Tuning a nanobody against a family 20 carbohydrate-binding module

The starting design is a 115-residue nanobody (VHH) modelled against a carbohydrate-binding module family 20 domain-containing protein from Eubacteriales, possibly just one domain of it. Every structure and effect described here comes from computational prediction of the interface, not from measurement.

Target: MWLMKNAGNTIPVTIHIRNASTDWGQSVYISGNCAELGNWDPSKAAGPAACPNYPEWILTVYIPAGQKIEFKAIKKNAAGNVIWQSGDNRSYTVPASGAGTVNIDW

Starting design: QVQLQESGGGLVQAGGSLRLSCAASGSTFSINPLTWYRQAPGKQREWVATMYPGGDTNYASSVEGRFTLSRDNAKNTVYLQMNSLKPEDTAVYYCNLKQGLDSYWGQGTQVTVSS

The two are predicted to dock like this:
Amino acid sequence: MWLMKNAGNTIPVTIHIRNASTDWGQSVYISGNCAELGNWDPSKAAGPAACPNYPEWILTVYIPAGQKIEFKAIKKNAAGNVIWQSGDNRSYTVPASGAGTVNIDW
Amino acid sequence: QVQLQESGGGLVQAGGSLRLSCAASGSTFSINPLTWYRQAPGKQREWVATMYPGGDTNYASSVEGRFTLSRDNAKNTVYLQMNSLKPEDTAVYYCNLKQGLDSYWGQGTQVTVSS
């Protein structure tokens, strides 16, 4: 018998991606280790993020409460070319309730 | 169960080369990212390089241009070709595979670069 650890409700997680300058035709997405983030497949990454104040990008994703996620920001253009954020994957533990907020710098 | 086995470490003079291998069972690199980390004595573990599904690669600035990832999907193995080795590359190298929410580690392979 397998016990489900994350069978609870989802909560909104707002991800702010600061200083993500883009070339024409690029947008910012979030790729990560859960279905909501595309299971590391960049063609299924969450996004495109909104950019109300360039070069700051904002994306809200609903993720199960309490879930531990890993992710990276990526830049994608319409041709499917991908640039991955440098460095190790970012981690975040989604709160047990309410809403999550994550700030990252490109 | 997912198991990872690193191999290919050893002692090499500065300027030399080594090729590390990470062989997986119970999972596959074609749909899961594989990362190499290293840890030198007295230091925190540091990220070296990641191969993402689809073959995209990303490298730490300290190794870019010297280290190259490749894979053989039929053997379910990822390789780290390490050229122009420096004494500061001396460390235990670990491969790590992420499958969904789970993370799997090998036992590590020692790389020692003498001056």
């Amino acid at each position: 018998m397998w016990l489900m650890k994350n069978a609870g409700n989802t909560i909104p997680v707002t991800i702010h991606i600061r200083n993500a300058s883009t070339d024409w035709g690029q947008s910012v997405y979030i790729s990560g280790n859960c279905a909501e983030l595309g299971n590391w497949d960049p063609s299924k990454a969450a996004g495109p993020a909104a950019c109300p104040n360039y070069p700051e990008w904002i994306l809200t994703v609903y993720i199960p409460a309490g879930q531990k996620i890993e992710f990276k920001a990526i830049k994608k253009n319409a041709a499917g070319n991908v640039i991955w954020q440098s460095g190790d994957n970012r981690s975040y533990t989604v709160p047990a309730s309410g809403a999550g907020t994550v700030n990252i710098d490109w | 169960q997912v198991q990872l086995q690193e191999s290919g470490g050893g002692l090499v003079q500065a300027g030399g080369s080594l090729r590390l291998s990470c062989a997986a069972s119970g999972s596959t690199f074609s749909i899961n990212p594989l990362t190499w980390y290293r840890q030198a004595p007295g230091k925190q573990r540091e990220w070296v390089a990641t191969m993402y599904p689809g073959g995209d690669t990303n490298y730490a600035s300290s190794v870019e241009g010297r280290f190259t990832l490749s894979r053989d999907n039929a053997k379910n193995t990822v390789y780290l070709q390490m050229n122009s080795l420096k004494p500061e590359d001396t460390a235990v190298y670990y491969c790590n595979l992420k499958q969904g929410l789970d993370s799997y580690w090998g036992q590590g392979t020692q790389v020692t670069v003498s001056s």

Numbering is sequential along each chain, with no antibody scheme. The binder's CDR1 residue P33 and CDR2 residues Y52 and P53 rest against target W40. Y52 also hydrogen-bonds to target N89 and, with D56, lies against target W84. D56 hydrogen-bonds to that tryptophan, and N58 to the backbone of target Q85. Framework residues Y37 and W47 meet the target loop at G87 and D88. In CDR3, K98 forms a salt bridge with target E70, the G100 backbone hydrogen-bonds to target N33, and L101 touches target Q67.

Each variant is built from the best design so far and compared with it. All substitutions are in the binder.

1. I31T and P33M change CDR1, where I31 has no lasting target contact and P33 rests on target W40. Predicted affinity improves, and both substitutions are carried forward. T31 also makes no steady contact, while M33 stays against W40. Binder Y52 loses its contacts with target W40 and N89 and now engages K72 alongside W84. A flexible methionine may let the loops settle differently, but neither substitution can be credited alone.

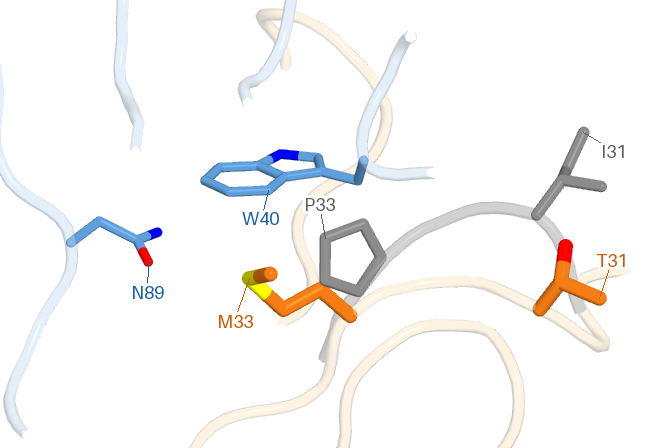
P33M and I31T with target W40 and N89; close-ups show old side chains in gray, new ones in orange and target residues in blue. In every panel, a dashed line is a polar contact in that particular model; the description keeps to bonds found in a majority of the models.

2. Y52R replaces the CDR2 tyrosine that hydrogen-bonds to target K72 and packs against K72 and W84. The variant is predicted to bind far worse and is dropped. No reliable pose emerges, so its contacts are unknown. Arginine removes the aromatic ring and would put a positive charge beside a lysine, both plausible costs.

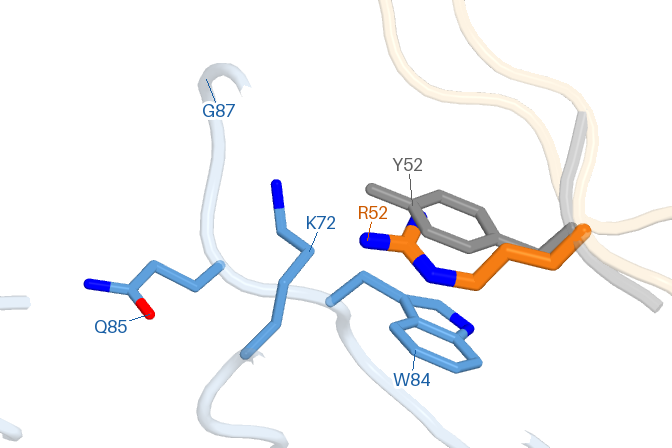
Y52R laid onto the earlier pose, with target K72, W84, Q85 and G87.

3. Y52I puts a branched hydrophobic side chain in the same spot beside target K72 and W84. In the computational screen, it greatly weakens binding, and Y52 stays. The model cannot place this variant with confidence. Since isoleucine is uncharged, repulsion cannot explain both results; losing the flat ring and its hydroxyl could.

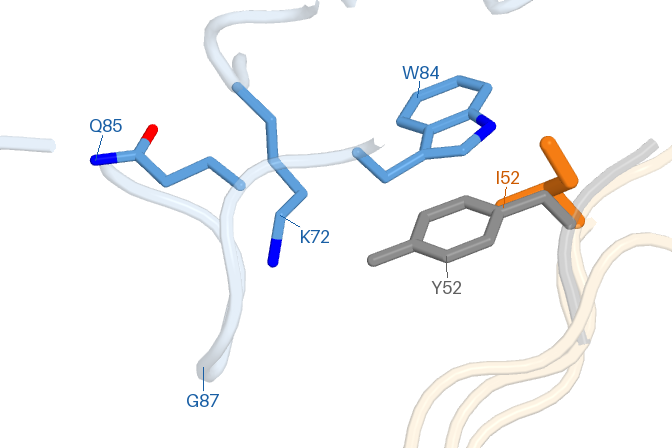
Y52I laid onto the earlier pose, with target K72, W84, Q85 and G87.

4. K98Y replaces the CDR3 lysine that lies against target E70 and forms a salt bridge with it. Swap it in and the nanobody is expected to be a much weaker binder, so K98 stays. The pose becomes uncertain, probably because a neutral ring cannot supply the charge that complements glutamate.

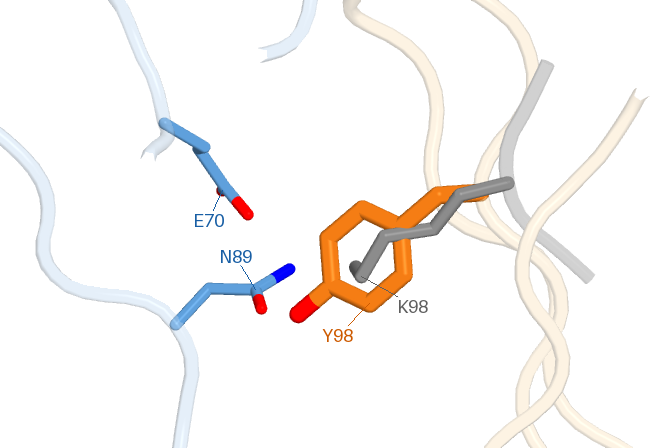
K98Y with target E70 and N89.

5. M33W and Y52Q alter the CDR1 contact with target W40 and the CDR2 contact with K72 and W84. Predicted affinity falls sharply, and neither is kept. There is no dependable pose to inspect. Losing Y52 may be enough to explain the drop, so this says little about tryptophan at position 33.

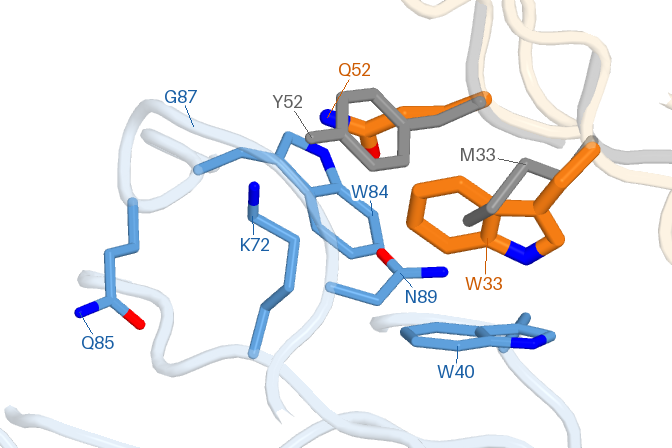
Y52Q and M33W laid onto the earlier pose, with target residues including W40, K72 and W84.

6. L101I reshapes a CDR3 side chain that now only grazes target N33 and K68. The modelled interface binds about as well as before, and L101 is retained. I101 just brushes target N33. With so little contact here, exchanging similar hydrophobic residues probably matters little.

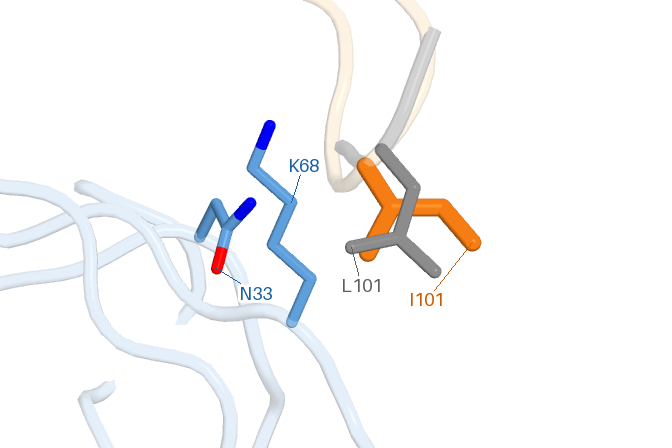
L101I with target N33 and K68.

7. Y59A removes a CDR2 ring from a position in only marginal contact with target S86. It is predicted to strengthen binding and joins the best design so far. A59 has the same faint contact, so the contacts do not explain the gain.

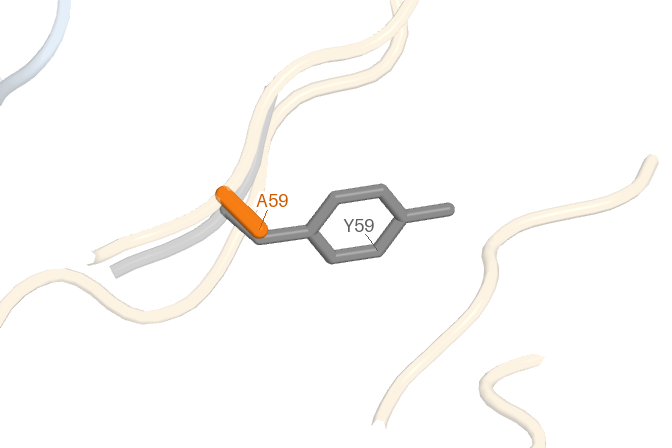
Y59A, with no target residue close enough to be drawn.

8. N58Q lengthens the CDR2 asparagine that hydrogen-bonds to the backbone of target W84 and Q85, while L101N makes the CDR3 residue near target N33 and K68 polar. With both, the nanobody ends up a far weaker binder in the model, and the pair is discarded. Q58 keeps the W84 bond and packs against W84 and S86, but loses the Q85 bond. N101 and the binder's G100 backbone both gain hydrogen bonds to target N33. Glutamine may be too long to make both backbone bonds, though the two substitutions cannot be separated.

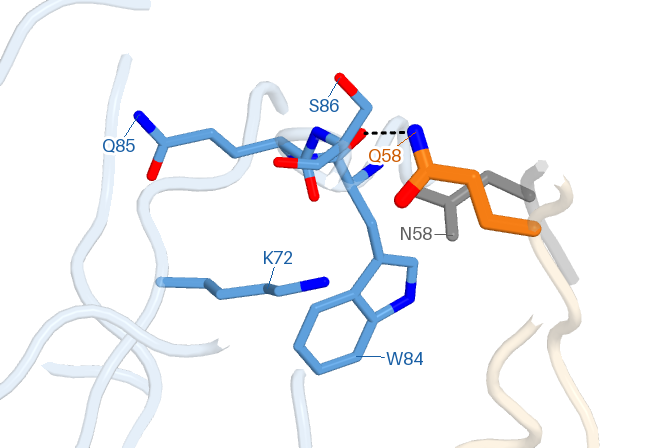
N58Q with target K72, W84, Q85 and S86.

9. Y52V puts a small hydrophobic residue in place of the tyrosine against target K72 and W84. Computed affinity is greatly reduced, and the substitution is set aside. No trustworthy pose is found. Like isoleucine, valine has no hydroxyl for K72 and is probably too short to fill the ring's place.

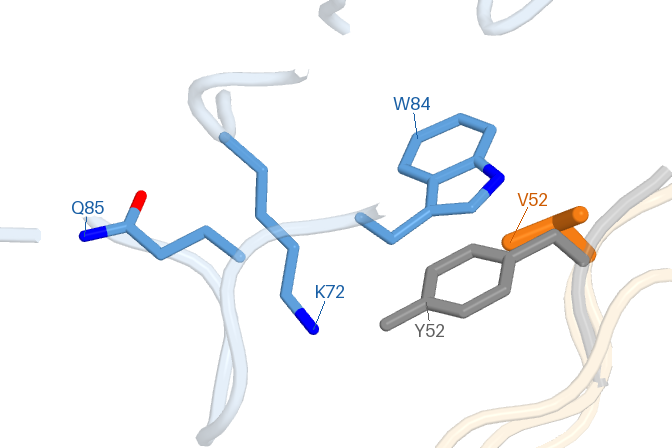
Y52V laid onto the earlier pose, with target K72, W84 and Q85.

10. Y52D and P53H change neighboring CDR2 residues, the tyrosine on target K72 and W84 and the proline on W40. The variant is predicted to bind far worse and goes no further. Its placement is unresolved. Aspartate could in principle pair with K72, but it lacks the tyrosine's reach and surface. Replacing proline may also disturb the loop, so the cause is ambiguous.

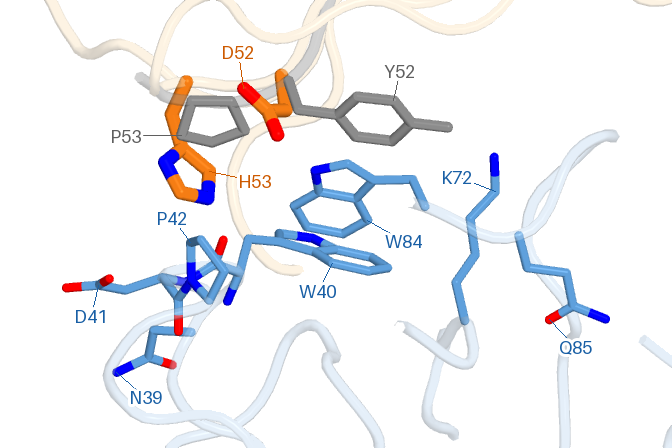
P53H and Y52D laid onto the earlier pose, with target residues including W40, K72 and W84.

11. M33Q exchanges the CDR1 methionine on target W40 for a polar residue of similar length. The calculations predict stronger binding, and this becomes the best design so far. Q33 trades the W40 contact for a hydrogen bond to target N89. Binder N58 also gains packing against target W84, and L101 against K68. The glutamine amide likely suits N89 because both can donate and accept hydrogen bonds.

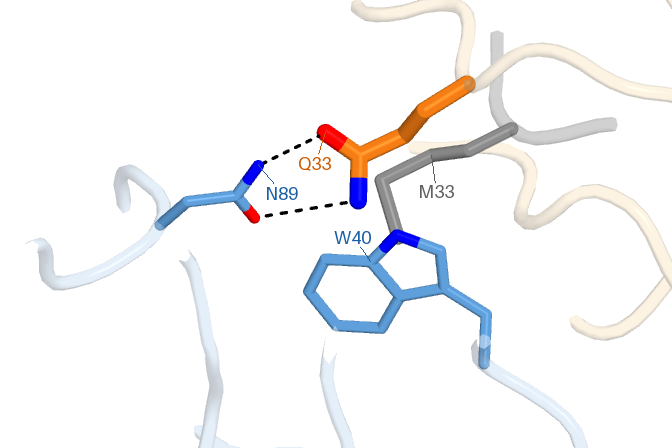
M33Q with target W40 and N89.

12. Q33L and Y52Q replace the binder's hydrogen-bond partners for target N89 and K72, along with the ring against W84. Together they give a much weaker predicted binder, and both are rejected. No convincing pose remains. Leucine cannot hydrogen-bond through its side chain, but Y52Q also features in variant 5 and might account for both losses.

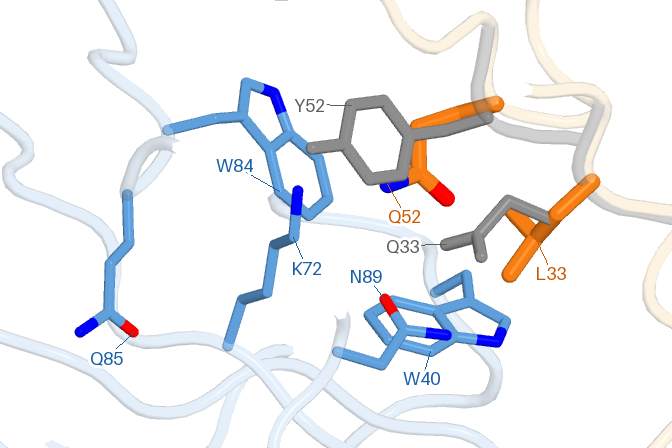
Y52Q and Q33L laid onto the earlier pose, with target residues including W40, K72, W84 and N89.

13. K98F puts a nonpolar ring where the CDR3 lysine pairs with target E70. Modelled affinity drops steeply, so K98 remains. The complex has no well-defined pose. As with tyrosine, the likely cost is leaving E70 without its positive partner.

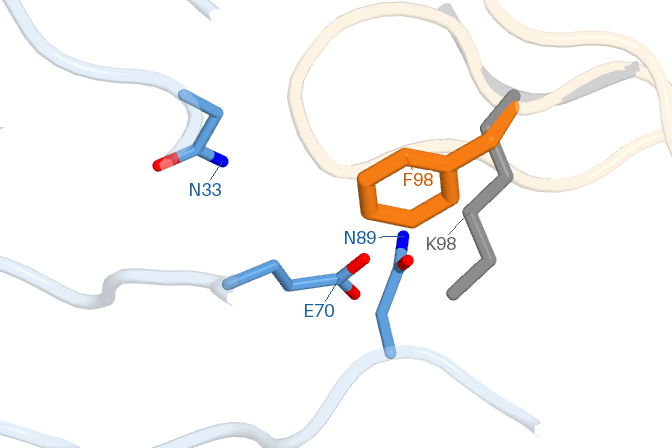
K98F laid onto the earlier pose, with target N33, E70 and N89.

14. N58L replaces the CDR2 amide that packs against target W84 and hydrogen-bonds to the backbone of W84 and Q85. This interface is predicted to bind far worse, and N58 is kept. L58 still touches W84 but makes neither bond. Elsewhere, binder K98 loses its salt bridge, W47 moves from target S86 to D88, L101 moves from K68 to Q67, and Q33 gains contact with W40. The two backbone bonds may therefore help position the whole nanobody, which also fits the N58Q result.

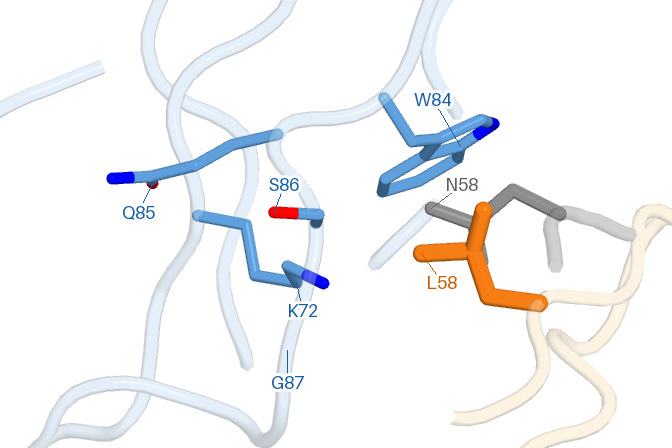
N58L with target K72, W84, Q85, S86 and G87.

15. A59T enlarges the CDR2 residue that skims target S86, and K98Q neutralizes the CDR3 partner of target E70. The screen predicts much weaker binding, and neither is adopted. The pose is too uncertain to read. A59T is not tested alone, but lost charge is the simplest explanation, since it fits every replacement of K98.

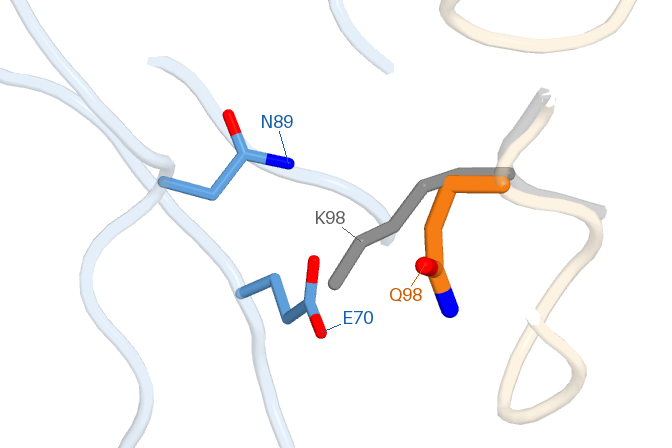
K98Q laid onto the earlier pose, with target E70 and N89.

16. G100T adds a side chain to a CDR3 glycine that sits only loosely against target N33. Swap it in and the nanobody is expected to bind much like the best design so far, so G100 stays. T100 is just as lightly engaged, suggesting room for a small side chain but little to gain.

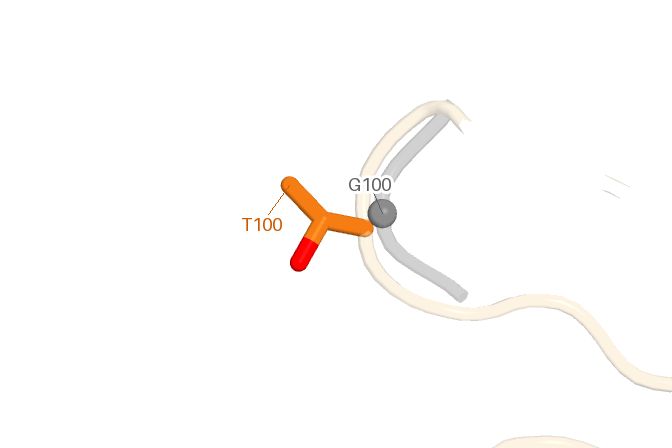
G100T, with no target residue close enough to be drawn.

The best design overall is variant 11, which differs from the start by I31T, P33Q and Y59A. It is predicted to bind far better than the starting design, although confidence in its modelled interface is only moderate.

Final design: QVQLQESGGGLVQAGGSLRLSCAASGSTFSTNQLTWYRQAPGKQREWVATMYPGGDTNAASSVEGRFTLSRDNAKNTVYLQMNSLKPEDTAVYYCNLKQGLDSYWGQGTQVTVSS

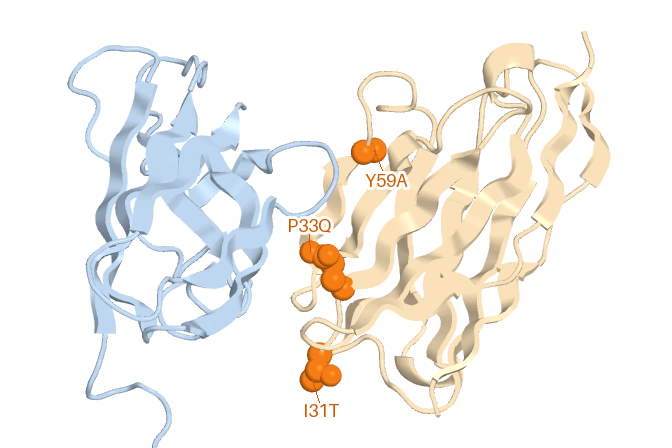
The final complex, with the target in pale blue, the binder in pale orange and the side chains that differ from the start as orange spheres.

Against this target, the predictions favor three binder anchors: tyrosine at 52 to lie against target K72 and W84 and hydrogen-bond to K72, a short asparagine amide at 58 for the backbone of target W84 and Q85, and a positive lysine at 98 for target E70. They also prefer glutamine to methionine at 33, where it reaches target N89, and alanine to tyrosine at 59, for reasons that remain unclear.

Around these, binder P53 rests on target W40, D56 bonds to W84, Y37 bonds to D88, and W47 covers S86 and G87. None is changed alone, so their individual importance is untested. Binder positions 100 and 101 appear to tolerate modest changes.

The predictions argue against nonaromatic residues at 52, neutral residues at 98, and replacements at 58 that give up either backbone hydrogen bond. At these anchors, hydrophobic bulk is not expected to make up for a well-placed polar or charged group.